The target was thymidylate kinase from Bacteroidales.

Target sequence: MAKCIIISGIDGSGKSTIINETQMALEAEGKKVGYIWLRFNHYLTKGMHAIARVLGLSVKVHNEMGDVWQHRLYKNQVFCSLYILTTYLDSWMSRLKYNKMAKGKDTVICDRWITDILVDLATKTHRKDFLDSRWAKRFMKILPEGARMFVVVRNTEALIDCRLENRVDPNFEFRLGIYEDLCKKHYVTVVDNNGTIANSVKQIIDRL

Starting binder sequence: KKLIRFIKAFAKFYFEAIYIQEEYDKKNGADYDDDYDYAGYYNEENEKEFRLKMKMAFERFLRRVILILLE

A model of the two together, with the target as the first chain:
């Protein structure tokens, strides 16, 4: 059975570079490594996005990305509850995608997954305690047994300088706060990416 | 049973909404995969088409509900 490794982090944390270097290091050891990106398996939630726009729970804004729609789902908590439910169902479909990728692999590196989904839901619904909710416990059951969860962290200035999405995200500070709370969870290994990439990769490999 | 027929009618509307949103995302190049709160790029013509399609889908749903209630 393949070892499941989830590498999480806010945009600009250096997660993609660390994932690539970790994959190369494991392949150099002779391991068969799979890569999969599982963060947003939007199927049922696409319907919620459509309804949100019609109901005025999304707004048009102008920013560095141009004219875009941004979600304001937190304005209706009944909608938020339905959004969480549809996300949960979509996340079970993502487990099926994982299972298919994992066949014949020694290790599968998930470029985000359940941990990032929980941060996203907490942020979109403005529920600060979401990581401690019954919903969070249900989402965590989707993960394969023995999954290792890593959260990559960097200083805030680097995050903002590196990613346009962070500069235009009205919920950036809220999201960062939720990732900080995630880093406090017993099931998370924090990867400090304020030094060398090699050091960050070593932090992951030493815990496999 | 009326409840089952209602659920089926709503499901049909909901899957139409999914399709309409997917078409919109393709036209506007939205990539939800990297966006936390991003709902897609705005384009006035595409938004008008989106809203018309959603209105028509909702009207089809309402007609089905009315038929269920009349029976």
């Amino acid at each position: 059975m393949a070892k499941c490794i989830i590498i999480s982090g806010i945009d600009g944390s250096g997660k993609s570079t660390i994932i690539n270097e970790t994959q190369m290091a494991l392949e150099a050891e002779g391991k068969k490594v799979g890569y999969i990106w599982l963060r947003f398996n939007h199927y049922l939630t696409k319907g919620m996005h459509a309804i949100a726009r019609v109901l005025g729970l999304s707004v048009k804004v102008h920013n560095e990305m141009g004219d875009v729609w941004q979600h304001r789902l937190y304005k209706n908590q009944v909608f938020c509850s339905l959004y969480i439910l549809t996300t949960y169902l979509d996340s079970w479909m993502s487990r099926l995608k994982y299972n298919k990728m994992a066949k014949g692999k020694d290790t599968v590196i998930c470029d985000r997954w359940i941990t990032d989904i929980l941060v996203d839901l907490a942020t979109k619904t403005h529920r600060k305690d979401f990581l401690d909710s019954r919903w969070a416990k249900r989402f965590m059951k989707i993960l394969p047994e023995g999954a290792r969860m890593f959260v990559v962290v960097r200083n805030t200035e680097a995050l903002i300088d590196c990613r346009l999405e962070n500069r235009v995200d009205p919920n950036f500070e809220f999201r960062l706060g939720i990732y900080e709370d995630l880093c406090k969870k017993h099931y998370v290994t924090v990867v400090d990416n304020n030094g060398t990439i090699a050091n960050s990769v070593k932090q992951i490999i030493d815990r496999l | 049973k009326k409840l089952i027929r209602f659920i089926k009618a709503f499901a049909k509307f909901y899957f139409e909404a999914i399709y309409i949103q997917e078409e919109y995302d393709k036209k506007n190049g939205a990539d939800y995969d990297d966006d936390y709160d991003y709902a897609g790029y705005y384009n006035e013509e595409n938004e008008k088409e989106f809203r018309l399609k959603m209105k028509m889908a909702f009207e089809r749903f309402l007609r089905r509900v009315i038929l269920i209630l009349l029976e």

All structures and binding effects here were computed rather than measured, so however plausible, they remain predictions.

## Mutant 1

The binder received Tyr14→Glu + Tyr32→Glu + Asp34→Phe + Tyr42→Lys. Tyr14, in its first helix, had lain against target Leu44, Gly47, Met48 and Ile51, hydrogen-bonding to the backbone there. In its loop, Tyr32 had touched target His49, Asp34 had grazed Asp11, and Tyr42 had rested on Lys60, Asp67 and Trp69.

This was a much poorer predicted binder. The pose shifted, Glu14 lost target Ile51, and Glu32 and Lys42 found no steady partners. Trading aromatic rings for charges probably sacrificed nonpolar packing.

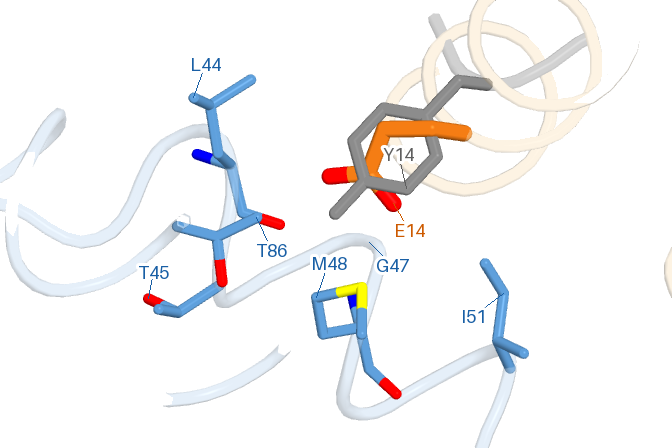
Tyr14→Glu beside target Leu44, Gly47, Met48 and Ile51, with the old side chain gray, the new one orange and target residues blue. Throughout, dashed lines are the polar contacts of just the one model drawn; the description keeps to bonds found in a majority of the models.

## Mutant 2

Next came Gln21→Asn + Tyr24→Glu + Asp35→Trp + Phe50→Val. Gln21 had met target Lys46, His49 and Ala50, Tyr24 had met Arg53 and Trp69, and Asp35 had sat near Glu165. Phe50, in the binder's second helix, had covered target Ala50 and Arg53.

Predicted binding was reduced. Trp35 reached target Met65, but Glu24 and Val50 lost steady contact, suggesting that smaller side chains left the surface around target Arg53 uncovered.

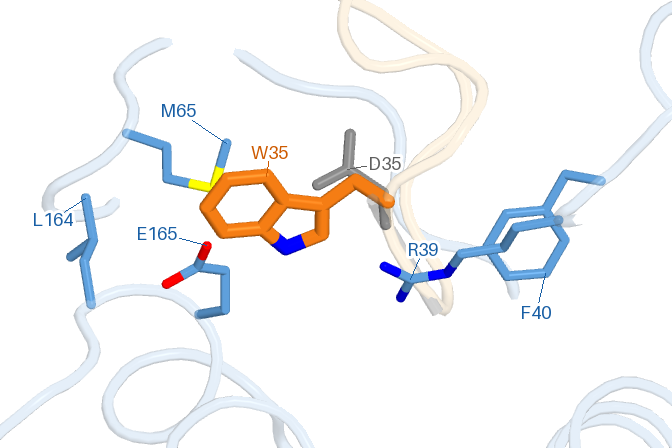
Asp35→Trp with target Arg39, Phe40, Met65 and Glu165.

## Mutant 3

Gln21→Glu + Tyr24→Met + Ala39→Arg + Phe50→Thr revisited three of those positions and added loop residue Ala39, whose backbone had paired with target Trp69.

The mutant was predicted to bind far worse. Although Glu21 formed a salt bridge with target Arg53, the binder's Arg39 had no stable contact, and neighboring backbone bonds to target Trp69 and His71 vanished. Arginine may have been too bulky beside that strand.

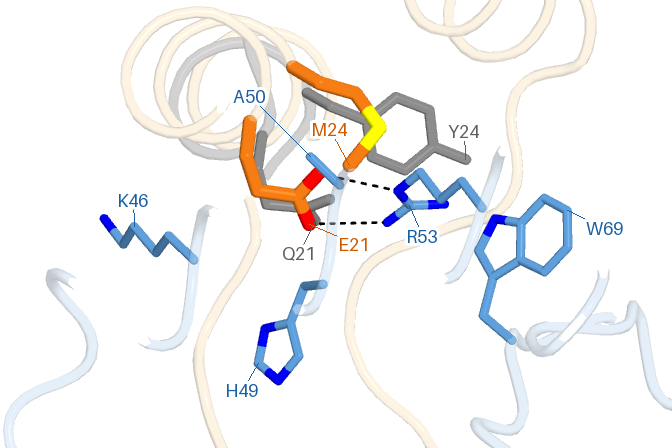
Gln21→Glu + Tyr24→Met with target Lys46, His49, Ala50, Arg53 and Trp69.

## Mutant 4

In Tyr14→Arg + Tyr32→Phe + Asp35→Glu + Tyr36→Met, the newly varied residue was Tyr36, which had hydrogen-bonded to target Asp11 and Arg112.

Predicted binding fell sharply, despite salt bridges from Arg14 to target Asp90 and from Glu35 to target Arg112. Arg14 lost target Leu44 and Ile51, while Met36 moved to Met65 and Glu165. The new charge pairs apparently could not repay the lost packing and hydrogen bonds.

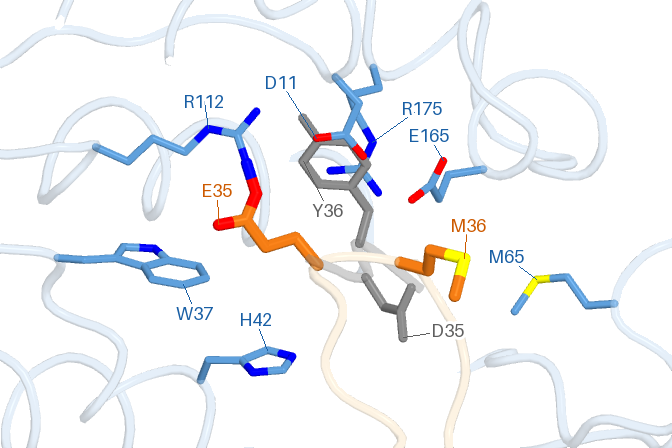
Tyr36→Met + Asp35→Glu with target Asp11, Met65, Arg112 and Glu165.

## Mutant 5

The mutations were Ile18→Ala + Glu22→Gln + Asp34→Glu + Arg51→Ser. Ile18 had touched target Tyr43, Leu44 and Lys46, Glu22 and Asp34 had been marginal, and Arg51 had hydrogen-bonded to the backbone of target Arg53.

Together they were predicted to weaken binding. Glu34 reached target Phe40, but Ala18 kept only Lys46 and Ser51 made no lasting contact. Binder Asp37 also lost its backbone bond to target His71. Any of these losses could have contributed.

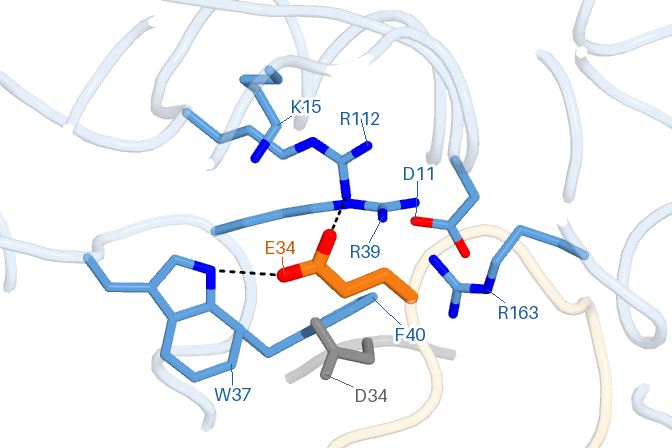
Asp34→Glu with target Asp11, Trp37, Arg39 and Phe40.

## Mutant 6

Gln21→Lys + Tyr24→Phe + Asp37→Thr + Tyr41→Asn altered both helix and loop. Asp37 had bonded to target His71, Asn171 and Arg175, close to the like-charged Asp169. Tyr41 had leaned on target Met65 and Val68.

Predicted binding was essentially unchanged, and the baseline stayed. Lys21 and Phe24 preserved their packing, but the pose shifted and Thr37 and Asn41 largely disengaged. The contacts did not explain why this cost so little.

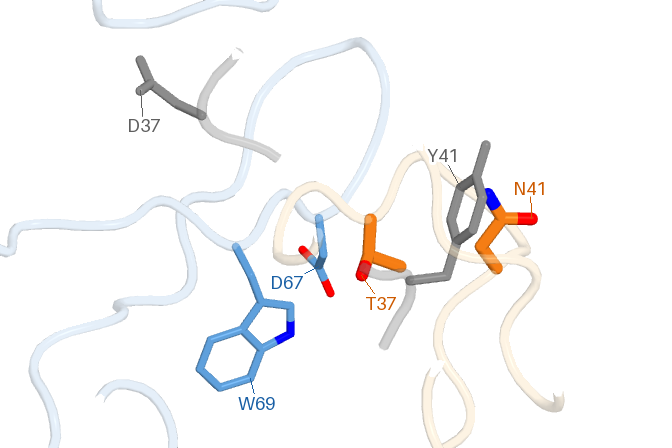
Asp37→Thr + Tyr41→Asn near target Asp67 and Trp69, with the old binder laid onto the new pose.

## Mutant 7

Ile18→Ala + Asp34→Glu + Tyr38→Phe repeated two mutations from mutant 5 and removed the hydroxyl from Tyr38, which had rested on target Met65 and Val68.

This was a better predicted binder, and all three mutations entered the baseline. Phe38 kept both nonpolar partners, which plausibly suited a plain ring, and binder Tyr24 gained a hydrogen bond to target Arg53. The contrast with mutant 5 could have reflected adding Phe38, retaining Glu22 and Arg51, or both.

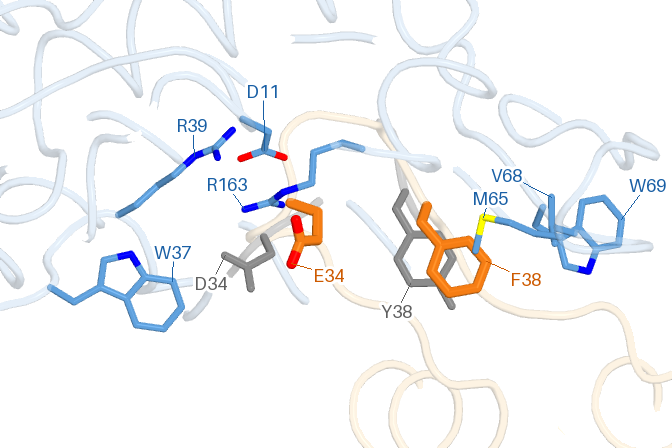
Tyr38→Phe + Asp34→Glu with target Asp11, Arg39, Met65 and Val68.

## Mutant 8

The new baseline received Tyr14→Phe + Glu34→Arg + Glu47→Gly + Phe50→Met. Glu34 had sat near target Asp11. Glu47, in the second helix, had formed a salt bridge with target Arg53 and a hydrogen bond with Trp69.

Predicted binding was greatly reduced. Phe14 kept its packing without the hydrogen bonds, and Arg34 paired with target Glu165. Gly47 lost its contacts and Met50 retained only target Arg53, so the second helix probably lost much of its grip.

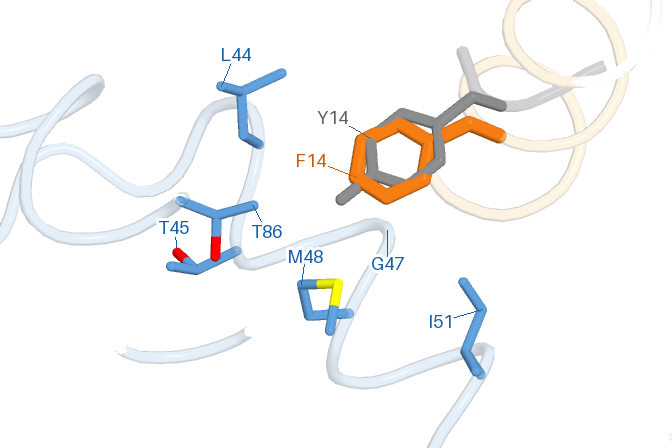
Tyr14→Phe with target Leu44, Gly47, Met48 and Ile51.

## Mutant 9

Phe15→Tyr + Tyr32→Ile + Asp35→Asn + Phe50→Tyr followed. In this baseline, Phe15 touched target Leu44, Tyr32 touched His42, His49 and His71, and Asp35 made salt bridges with Arg39 and Arg112.

The mutant was predicted to bind worse. Tyr15 disengaged, Ile32 kept only target His42, and neutral Asn35 gave up the salt bridges. Tyr50 lost target Ala50 and Val54, perhaps because its hydroxyl suited that nonpolar patch poorly.

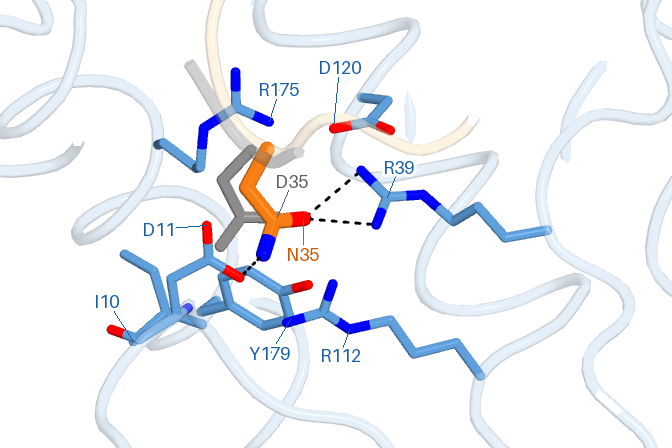
Asp35→Asn with target Asp11, Arg39, Arg112 and Arg175.

## Mutant 10

Tyr32→Ile + Asp35→Trp + Phe50→Thr again replaced the binder residues facing the target's histidines, its arginines and its Ala50 patch.

The result was a poorer predicted binder. Trp35 lay against target Phe40, Arg112 and Asp120, but neither Ile32 nor Thr50 held a contact. These short, branched side chains probably lacked the reach of the rings.

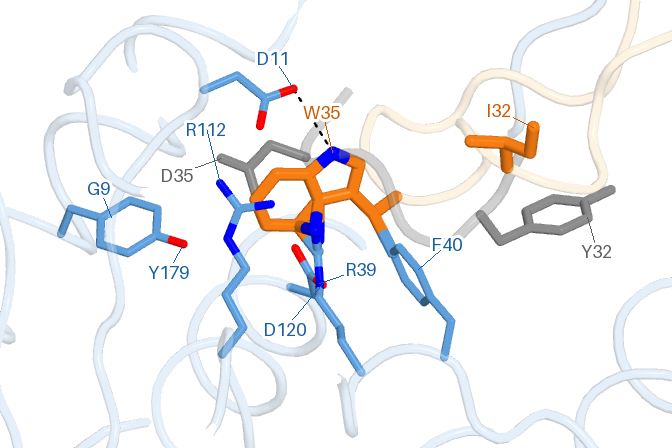
Asp35→Trp + Tyr32→Ile near target Arg39, Phe40, Arg112 and Asp120, with the old binder laid onto the new pose.

## Mutant 11

Tyr14→Leu + Tyr32→Lys + Glu34→Tyr + Ala39→Gly included removing the Ala39 methyl group, which had nestled against target Trp69, Gln70 and His71.

Predicted binding stayed about level, and the baseline was retained. Leu14 still covered target Leu44, Gly47 and Met48, and Gly39 preserved the backbone bonds. Lys32 disengaged, while Tyr34 reached target Glu165. Nonpolar packing at binder position 14 and backbone pairing at 39 may have been enough.

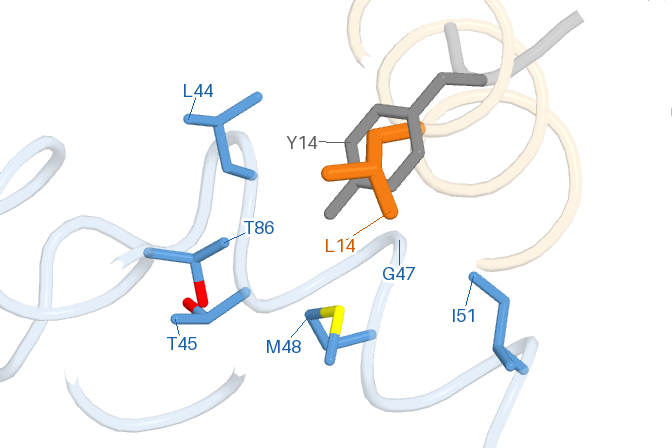
Tyr14→Leu with target Leu44, Gly47, Met48 and Ile51.

## Mutant 12

The next set was Tyr14→Phe + Tyr36→Phe + Asp37→Ser + Phe50→Tyr. Here Tyr36 had touched target Met65, Glu165 and Asp169, and Asp37 had touched His71 and Lys124.

These mutations were predicted to weaken binding. Ser37 hydrogen-bonded to target Asp169 and Asn171, but Phe36 merely brushed Arg175, Phe14 lacked its hydrogen bonds, and Tyr50 again left Ala50. The losses seemed to outweigh the serine's gains.

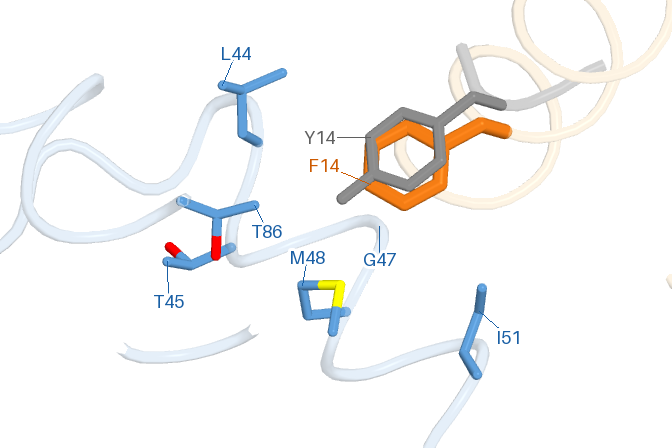
Tyr14→Phe beside target Leu44, Thr45, Met48 and Ile51.

## Mutant 13

Tyr14→Trp + Glu34→Tyr + Ala39→Ser + Phe50→Tyr enlarged four binder side chains, including those facing target Met48, Trp69 and Ala50.

Predicted binding was severely reduced. Trp14 kept its packing, Tyr34 reached target Arg112, and Ser39 hydrogen-bonded to target His71. However, Tyr50 retained only target Arg53, and binder Tyr24 lost that arginine. Crowding was possible, but the contacts did not account for so large a drop.

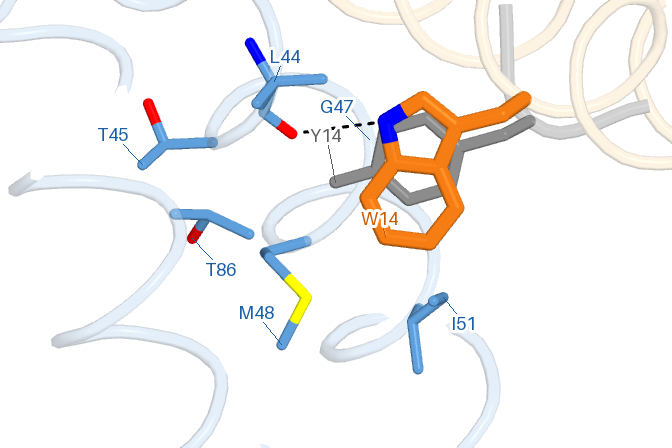
Tyr14→Trp with target Leu44, Gly47, Met48 and Ile51.

## Mutant 14

Asp35→Glu + Tyr36→Phe + Glu47→Lys changed the loop residues facing target Arg112 and Met65, and reversed the charge paired with target Arg53.

This mutant was predicted to bind much worse. It could not be placed reliably on the target, so its contacts were uninformative. Repulsion between Lys47 and target Arg53 was one possible cause.

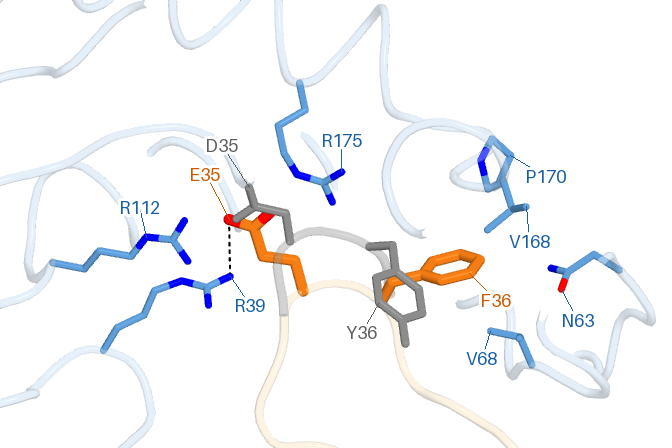
Asp35→Glu + Tyr36→Phe with target Arg39, Val68, Arg112 and Arg175.

## Mutant 15

The binder next received Phe15→His + Glu22→Met + Asp35→Gly + Tyr36→Thr. Phe15 and Glu22 had touched target Leu44 and Lys46, respectively. Asp35 had held target Arg39 and Arg112 while crowding the like-charged Asp11, and Tyr36 had rested on Met65.

Predicted binding was improved, and all four mutations joined the baseline. His15 hydrogen-bonded to target Tyr43, which binder Met22, Ala18 and Tyr19 also touched. Gly35 and Thr36 bonded through their backbones to target Arg175 and Lys124. Enclosing Tyr43 and easing repulsion from Asp11 may both have helped, though neither effect was isolated.

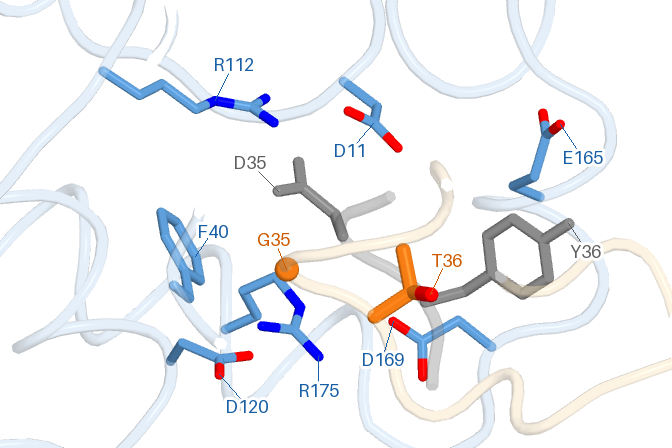
Asp35→Gly + Tyr36→Thr with target Asp11, Arg112, Asp169 and Arg175.

## Mutant 16

His15→Arg + Ala17→Gln + Glu34→Asp + Glu47→Arg was built on that baseline. His15 had bonded to target Tyr43, Ala17 had skimmed Gly47 and Ala50, Glu34 had engaged Arg39 and Phe40, and Glu47 had held Trp69.

It was a far poorer predicted binder, with no trustworthy pose. Extra bulk on the first helix or a positive charge near target Arg53 could have been responsible.

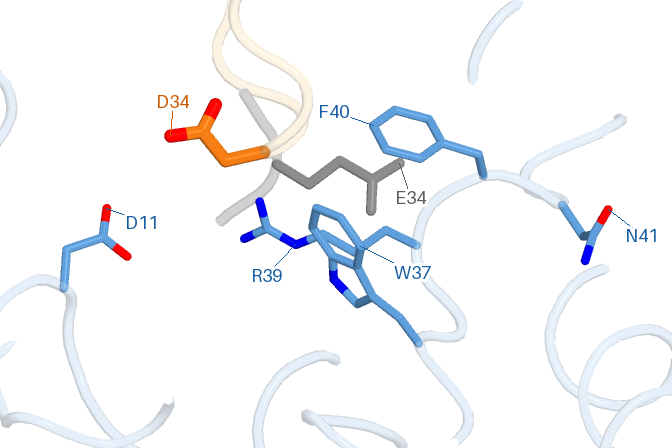
Glu34→Asp with target Trp37, Arg39, Phe40 and Asn41.

## Mutant 17

Asp37→Ser + Phe38→Val + Glu47→Asp + Phe50→Tyr replaced the binder's partners for target Arg175, Val68, Trp69 and Ala50, respectively.

Predicted binding was reduced. Val38 kept its partners, and Ser37 traded the Arg175 salt bridge for a hydrogen bond to target Asp169. Asp47 paired with target Arg53 but lost Trp69, probably being too short, and Tyr50 once more lost target Ala50.

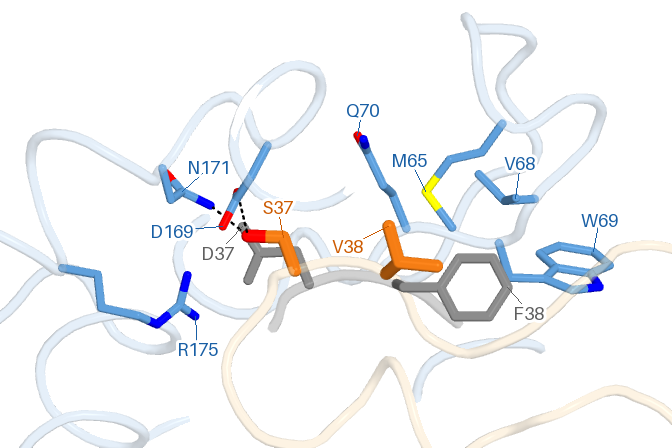
Asp37→Ser + Phe38→Val with target Met65, Val68, Asp169, Asn171 and Arg175.

## What the predictions favored

The best design was mutant 15, predicted to bind far better than the start. It carried Phe15→His + Ile18→Ala + Glu22→Met + Asp34→Glu + Asp35→Gly + Tyr36→Thr + Tyr38→Phe.

Final binder sequence: KKLIRFIKAFAKFYHEAAYIQMEYDKKNGADYDEGTDFAGYYNEENEKEFRLKMKMAFERFLRRVILILLE

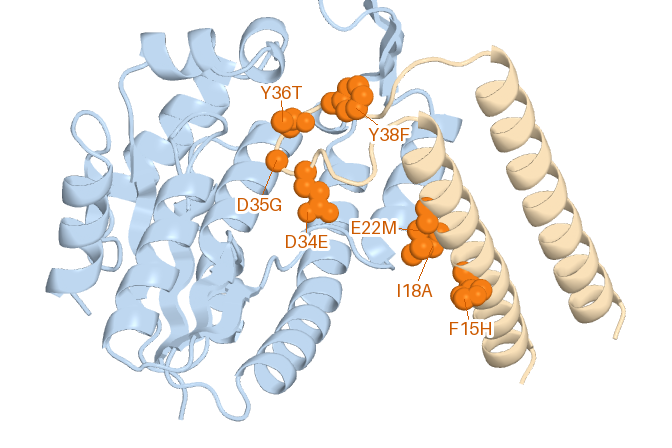
The whole final complex, with the target pale blue, the binder pale orange and side chains that differ from the start as orange spheres.

Because mutations came in groups, these preferences were inferences. On the binder's first helix, the predictions favored tyrosine at position 14 against target Leu44, Gly47, Met48 and Ile51, with leucine tolerated. His15, Ala18 and Met22 gathered around target Tyr43, while Gln21 and Tyr24 covered target Ala50 and Arg53.

In the loop, they favored small, uncharged residues at 35 and 36, alanine or glycine at 39, and backbone pairing with target Asp67, Trp69 and His71. Binder Phe38, Tyr41 and Tyr42 laid their rings along that strand region. On the second helix, they favored Glu47 beside target Trp69 and Phe50 over target Ala50 and Arg53: every mutant that replaced either was a poorer predicted binder.

The predictions argued against charge at binder position 14, bulk at 39, positive charge at 47, and giving up established packing for a new salt bridge.